The target is a secretion system C-terminal sorting domain-containing protein from Ignavibacteria, or possibly one domain of it. Its site spans several β-strands and adjoining loops, and the starting minibinder meets it with two helices.

Target: MDGDLESVTSAEVSCGTNATNKRNPGIEQIEPLEYSLENNYPNPFNPSTSISYSIREMGLVTLKIFDVLGREVSVLVNEMKEPGKYSINFDASKLSSGVYIYYINAGNFTSSKKMILTK

Starting binder, the first incumbent: SSEEDEEEEDLLELEKLIDEFLEEFFKYMQERKNNGDITPDEILEEFLKRFQKVVEEFEERIEKRRKKKKKKS

Predicted complex (target, then binder):
């Protein structure tokens, strides 16, 4: 329904391909990593959710949480990351129910998605 | 109750506006990338500025809607 942002992230700089060549060869994964930001799970959530992302090239990654007033309520990632797939837990036990935005930047890759806290 | 239904409708409207904003901001970023350099900090600043406007306009709309219902009831 509102997955158009994921199609944008799948067309990110690293691959720029329409095909998904995610295979597990007998020895090791050989397909290139892609920059991506995935939908959080669970969503809605209470009070914790998992946010997953992928990094294609080593570089500084920032992953920030904003409330609907645009206030930065958390910084989950702010460090150099090697290429790989990552998951991080966000604990919102001190936050109010509502809509929140998680926003990632990694070099030229920028992506954001909304998540819903229901306490 | 009807008030719970109104709050649910307001939340759904906000979610839709946020989804539309995210899509529109992506298009803006593609244009800025094509027309010139923009730093990650500048992109974030513009994102937050536009996001705040969307939410403020939504809140004003909801406030006006609730005031009109109070006067009629």
């Amino acid at each position: 329904m509102d997955g158009d942002l994921e199609s944008v992230t799948s067309a990110e700089v690293s691959c720029g391909t329409n095909a998904t060549n995610k295979r597990n060869p007998g020895i090791e994964q050989i397909e290139p990593l892609e920059y991506s930001l995935e939908n959080n799970y669970p969503n809605p959530f209470n009070p914790s959710t998992s946010i997953s992302y992928s990094i294609r090239e080593m570089g500084l990654v920032t992953l920030k949480i904003f409330d609907v007033l645009g206030r930065e309520v958390s910084v989950l990632v702010n460090e150099m990351k090697e290429p790989g797939k990552y998951s991080i837990n966000f604990d919102a036990s001190k936050l109010s129910s509502g809509v929140y935005i998680y926003y990632i930047n990694a070099g030229n890759f920028t992506s954001s998605k909304k998540m819903i806290l229901t306490k | 109750s009807s008030e719970e239904d109104e709050e649910e409708e307001d939340l759904l409207e906000l979610e839709k506006l946020i989804d539309e904003f995210l899509e529109e901001f992506f298009k803006y970023m593609q244009e800025r990338k094509n027309n010139g350099d923009i730093t990650p900090d500048e992109i974030l600043e513009e994102f937050l500025k536009r996001f705040q406007k969307v939410v403020e306009e939504f809140e004003e709309r909801i406030e006006k809607r609730r005031k009109k219902k109070k006067k009629k009831s």

Every structure and change in binding described here comes from computer prediction, with nothing measured at the bench. Each variant mutates the incumbent, the best binder so far.

## Variant 1

Q: On binder helix 1, Asp19 forms a salt bridge with target Lys114, while Glu23 has no consistent partner. What does Asp19Tyr + Glu23Phe do?

A: Predicted binding is greatly reduced, and no reliable complex emerges. Losing the charge pair is a plausible cause, though either mutation could contribute.

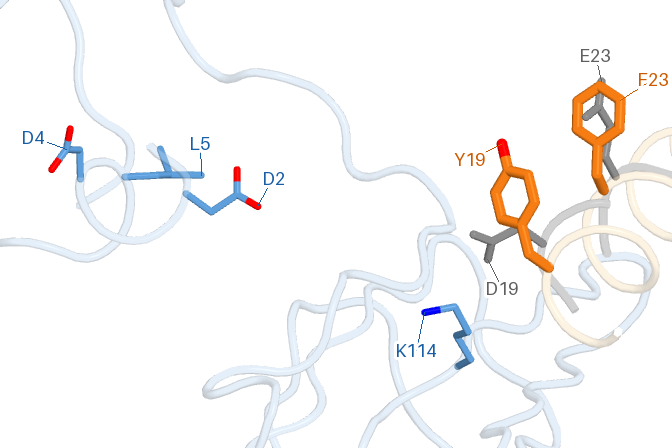
Asp19Tyr + Glu23Phe with target Asp2, Asp4, Leu5 and Lys114, showing old side chains in gray, new ones in orange and target residues in blue. Dashes in these pictures mark polar contacts in a single prediction; a bond that most other predictions lack is treated as absent in the text.

## Variant 2

Q: On helix 2, Pro40 rests against target Asn105, and Gln52 makes no lasting contact. How does Pro40Val + Gln52Asn fare?

A: The modelled interface deteriorates sharply, leaving the binder's placement uncertain. Branched valine may fit poorly near Asn105, but the two effects cannot be separated.

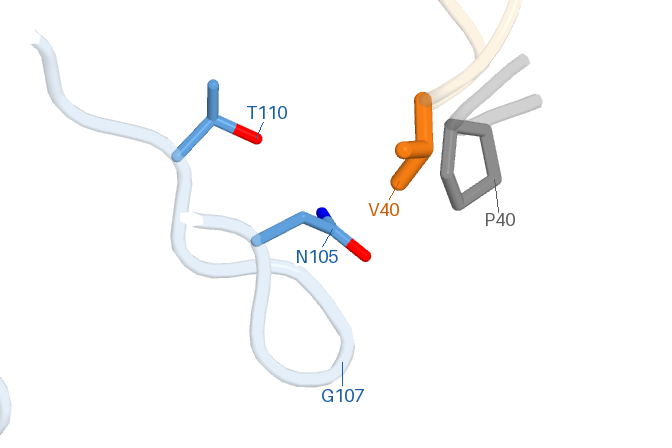
Pro40Val with target Asn105, Gly107 and Thr110.

## Variant 3

Q: On helix 1, Leu11 has no regular partner, and Glu15 lies against target Lys114 and Ile116. What follows from Leu11Ile + Glu15His?

A: This is a much poorer predicted binder. His15 keeps both neighbours and hydrogen-bonds to Lys114, so contacts alone do not explain it. Removing negative charge near the lysine may matter.

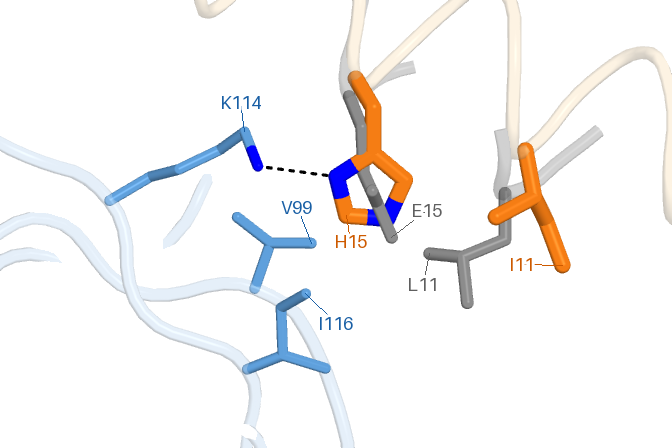
Leu11Ile + Glu15His with target Val99, Lys114 and Ile116.

## Variant 4

Q: Ile18 on helix 1 touches target Val99 and Lys114; Leu44 on helix 2 touches target Phe66 and Tyr103. What about Ile18Pro + Leu44Glu?

A: Predicted binding is severely reduced, with no dependable docking. Proline tends to break helices and glutamate puts charge against aromatic rings, so either could be responsible.

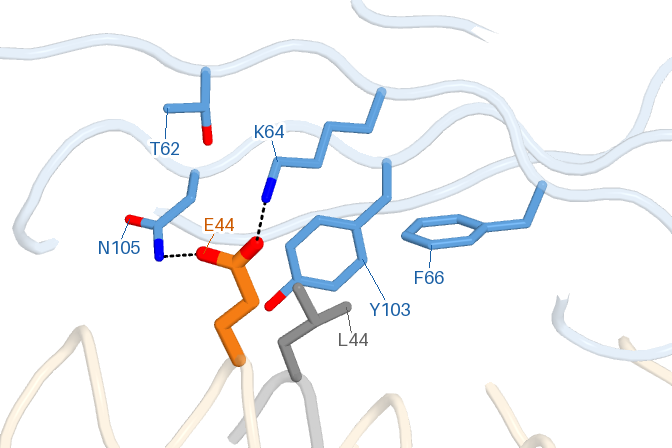
Leu44Glu with target Lys64, Phe66 and Tyr103.

## Variant 5

Q: Asp19 pairs with target Lys114, while Phe47 on helix 2 covers target Ile101, Tyr103 and Ser112. What does Asp19His + Phe47Trp bring?

A: The modelled interface deteriorates badly, and the binder finds no settled position. Histidine cannot supply the negative charge, and tryptophan may be too bulky.

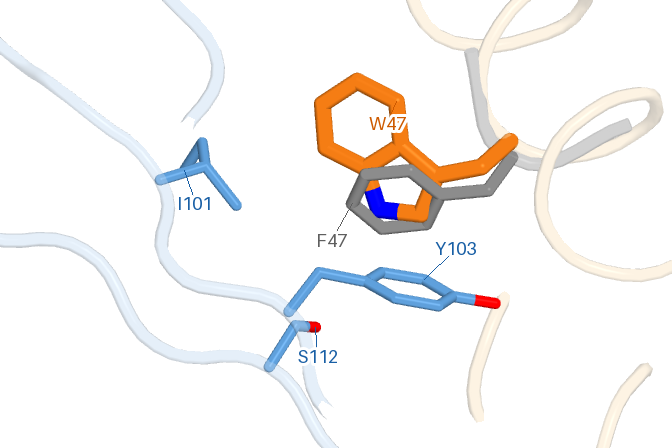
Phe47Trp, overlaid on the incumbent's pose, with target Ile101, Tyr103 and Ser112.

## Variant 6

Q: Leu44 sits against target Phe66 and Tyr103. What happens with Leu44Phe alone?

A: The result is a far poorer predicted binder, without a trustworthy bound arrangement. Both residues are hydrophobic, which suggests that shape matters: a rigid ring may not fit where leucine does.

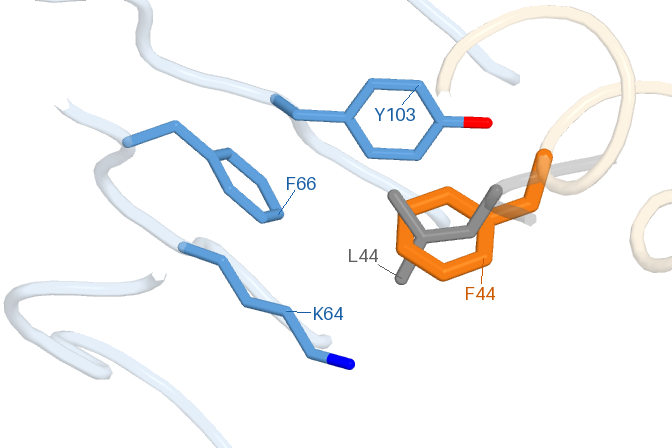
Leu44Phe with target Lys64, Phe66 and Tyr103.

## Variant 7

Q: Glu9 on helix 1 has no stable contact, and Ile43 on helix 2 grazes target Tyr103 and Thr110. How does Glu9Arg + Ile43Val fare?

A: Predicted binding is improved, and this becomes the incumbent. Val43 settles against Thr110, binder Leu22 gains target Ser112, and binder Phe26 gains target Thr110 and Ser111. The smaller valine may let the helices sit closer, although Arg9, still without a partner, could contribute indirectly.

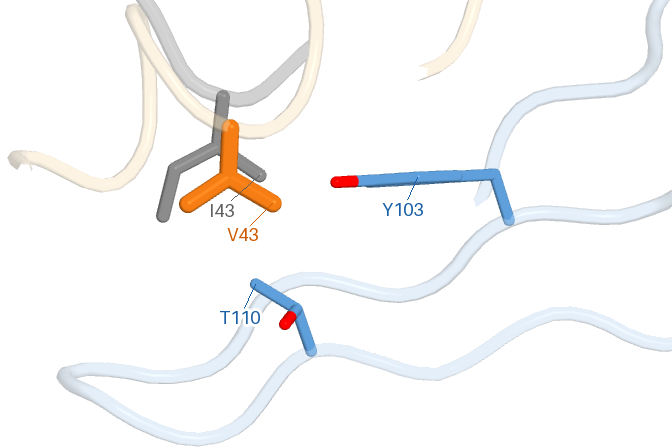
Ile43Val with target Tyr103 and Thr110.

## Variant 8

Q: Pro40 now only brushes target Asn105 and Gly107, as Gln52 does target Leu69. What does Pro40Gly + Gln52Arg do?

A: The modelled interface improves, and both mutations are kept. The Gly40 backbone hydrogen-bonds to target Asn108, Arg52 to the backbone of target Gly70, and binder Asp41 to target Asn105. Glycine's compactness and arginine's reach may permit bonds that valine and asparagine could not make.

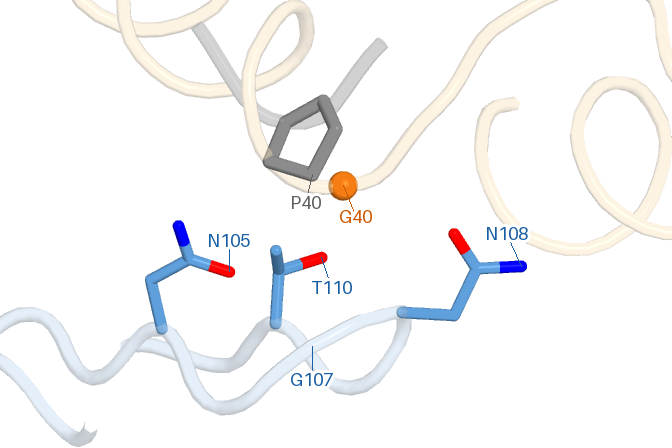
Pro40Gly with target Asn105, Gly107, Asn108 and Thr110.

## Variant 9

Q: Phe47 contacts target Ile101, Tyr103 and Ser112, and Arg52 bonds to target Gly70. What comes of Phe47Val + Arg52Met?

A: Predicted binding is sharply reduced, and the binder cannot be placed reliably. Valine probably leaves a gap, while methionine cannot replace arginine's hydrogen bond.

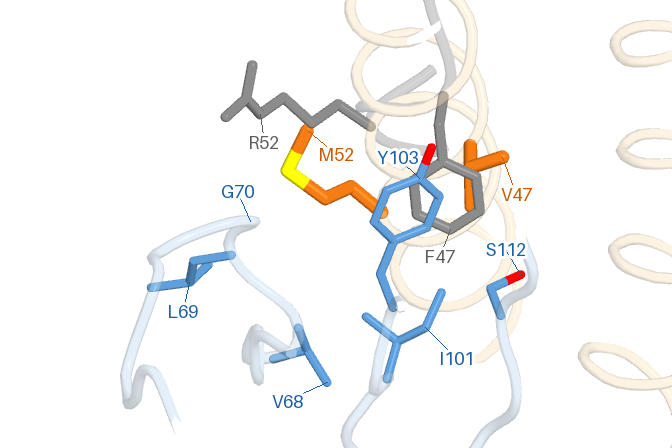
Phe47Val + Arg52Met with target Gly70, Ile101, Tyr103 and Ser112.

## Variant 10

Q: Leu48 on helix 2 leans on target Phe66. What is the effect of Leu48Phe?

A: The modelled interface deteriorates greatly. Phe48 touches target Phe66 and Gly70, but binder Gly40, Asp41 and Arg52 lose their hydrogen bonds to the target. The larger ring may push the helix out of position.

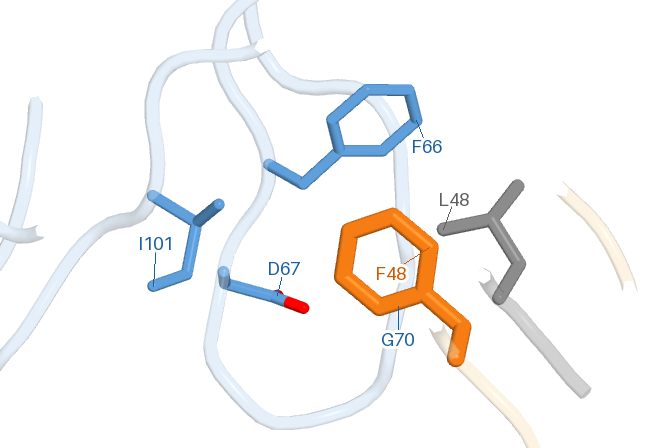
Leu48Phe with target Phe66, Asp67, Gly70 and Ile101.

## Variant 11

Q: Phe47 covers target Ile101, Tyr103 and Ser112; one turn along, Phe51 meets target Val68, Gly70 and Ile101. What about Phe47Leu + Phe51Trp?

A: The pair yields a much poorer predicted binder. Trp51 hydrogen-bonds to the target backbone at Asp67 and Val68, but Leu47 misses Ser112, and the bonds to target Asn105 and Asn108 disappear. Redistributing bulk seems to shift helix 2.

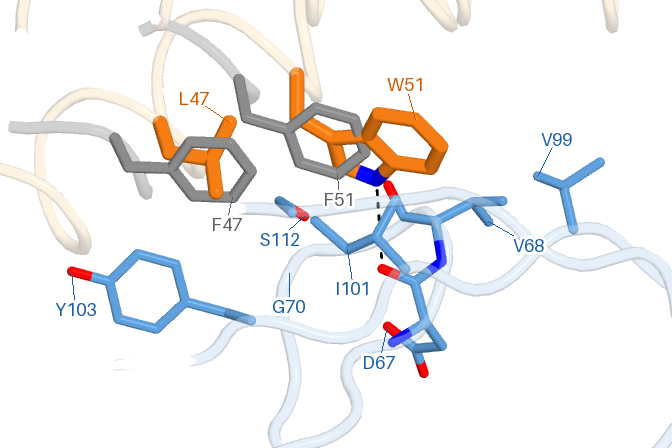
Phe47Leu + Phe51Trp with target Asp67, Val68, Ile101, Tyr103 and Ser112.

## Variant 12

Q: Asp19 still forms its salt bridge with target Lys114. How does Asp19Met fare?

A: Predicted binding is heavily reduced. Met19 hardly reaches the lysine, and the hydrogen bonds from binder Gly40 and Asp41 vanish too. The charge pair probably helps position the whole binder.

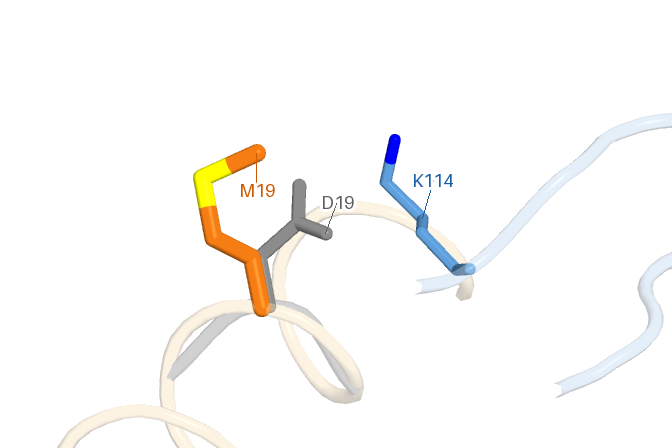
Asp19Met with target Lys114.

## Variant 13

Q: Leu44 and Leu48 share target Phe66, and Leu44 also touches target Tyr103, hydrogen-bonding to it through the binder backbone. What does Leu44Ile + Leu48Ala do?

A: The modelled interface deteriorates severely, and no convincing complex forms. Isoleucine branches differently and alanine is short, so Phe66 may be left poorly covered.

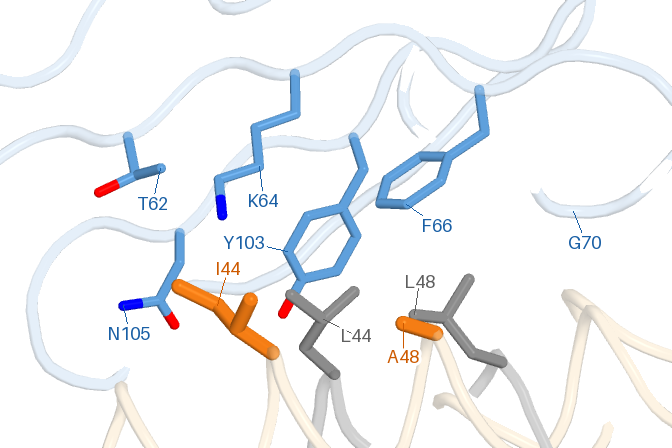
Leu44Ile + Leu48Ala with target Phe66, Gly70 and Tyr103.

## Variant 14

Q: Glu15 lies against target Lys114 and Ile116, and Leu48 against target Phe66. What follows from Glu15Gln + Leu48Trp?

A: This is a far poorer predicted binder. Gln15 keeps its neighbours and Trp48 adds target Gly70 and Ile101, but the same hydrogen bonds break as with Leu48Phe. That points to excess bulk, though the lost charge may also count.

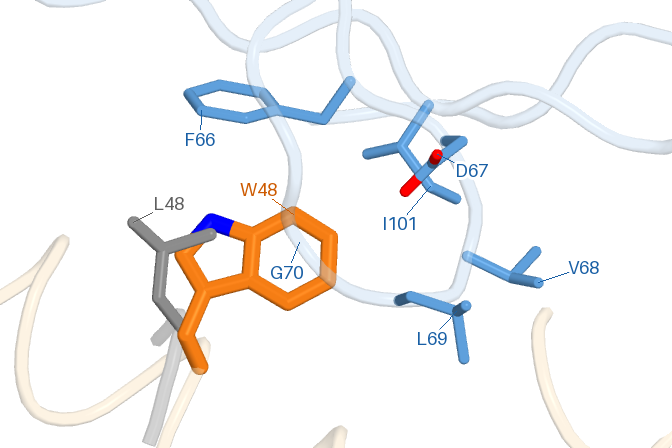
Leu48Trp with target Phe66, Gly70 and Ile101.

## Variant 15

Q: Leu48 touches target Phe66, and Phe51 touches target Val68, Gly70 and Ile101. What happens with Leu48Asn + Phe51His?

A: Predicted binding is greatly reduced. Asn48 only skims Phe66, His51 bonds to the Val68 backbone but loses Ile101, and helix 1 contacts rearrange. Polar side chains probably suit this hydrophobic patch poorly.

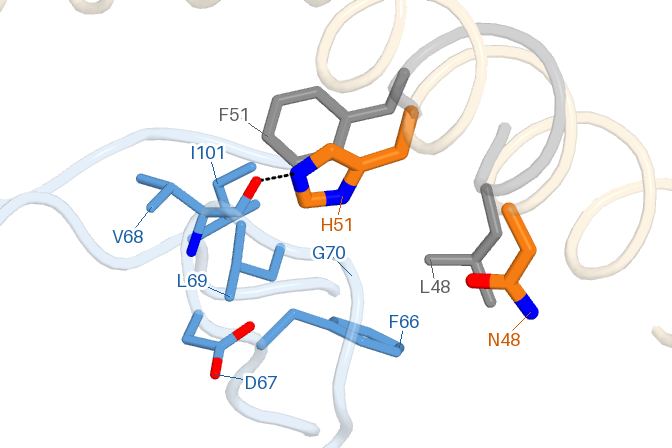
Leu48Asn + Phe51His with target Phe66, Val68, Gly70 and Ile101.

## Variant 16

Q: Asp19 pairs with target Lys114. What does Asp19Tyr do on its own?

A: The modelled interface deteriorates steeply. Tyr19 rests on Lys114 and binder Glu15 takes over the salt bridge, yet the bonds to target Asn105 and Asn108 are lost. As with methionine, the likely lesson is that the charge is needed at position 19 itself.

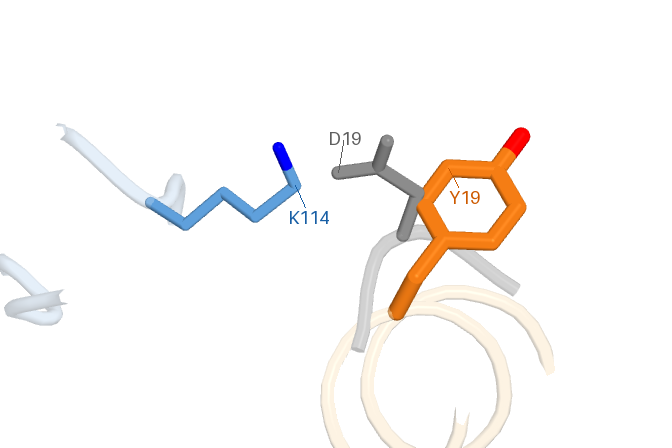
Asp19Tyr with target Lys114.

## Variant 17

Q: In the incumbent, Val55 on helix 2 makes only glancing contact with target Val68. How does Val55Met fare?

A: It is a better predicted binder and becomes the incumbent. Met55 nestles against Val68, and binder Ile18 regains target Val99. The longer, flexible side chain probably closes a gap to the loop.

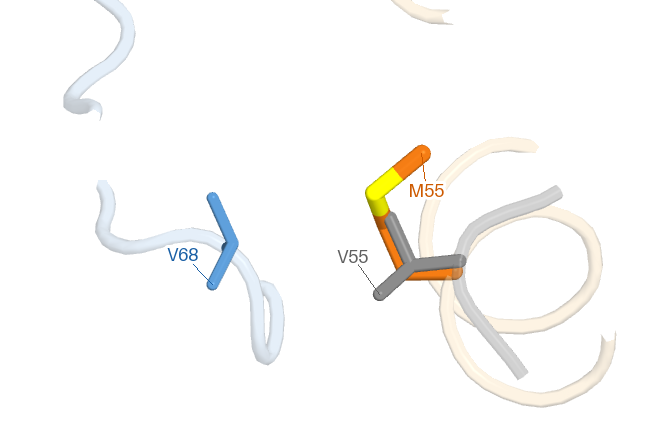
Val55Met with target Val68.

## What the target wants

The best design carries Glu9Arg + Pro40Gly + Ile43Val + Gln52Arg + Val55Met, and its predicted binding is greatly improved over the start.

Final binder: SSEEDEEERDLLELEKLIDEFLEEFFKYMQERKNNGDITGDEVLEEFLKRFRKVMEEFEERIEKRRKKKKKKS

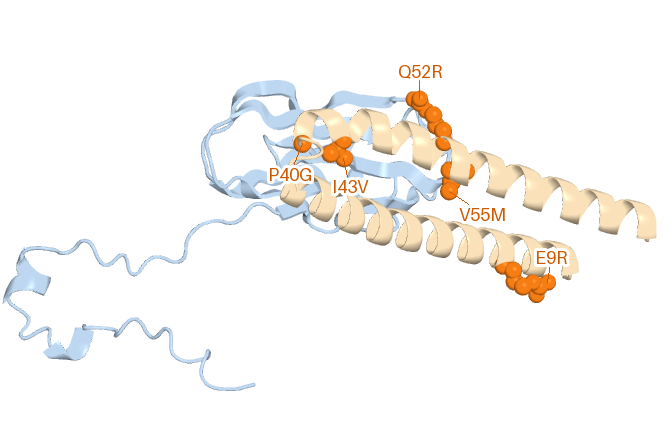
The final complex, with the target pale blue, the binder pale orange and side chains that differ from the start as orange spheres.

On binder helix 1, the predictions favor a negative charge at Asp19, facing target Lys114, and possibly at Glu15 too. Hydrophobic Ile18, Leu22 and Phe26 line the same helix and lie across the target's strands.

On helix 2, they favor Leu44, Phe47, Leu48 and Phe51 over the patch formed by target Phe66, Val68, Ile101 and Tyr103, with Met55 extending the cover. Around this core they favor small residues at binder positions 40 and 43 and a long hydrogen-bond donor at 52, although each of these was tested only alongside another mutation.

The predictions argue against neutralising Asp19 or putting aromatic rings at 44 or 48. Less directly, they discourage resizing the core phenylalanines, making the core polar or placing proline within a helix. A new contact is worth little in these models if it displaces the hydrogen bonds at the edges of the site.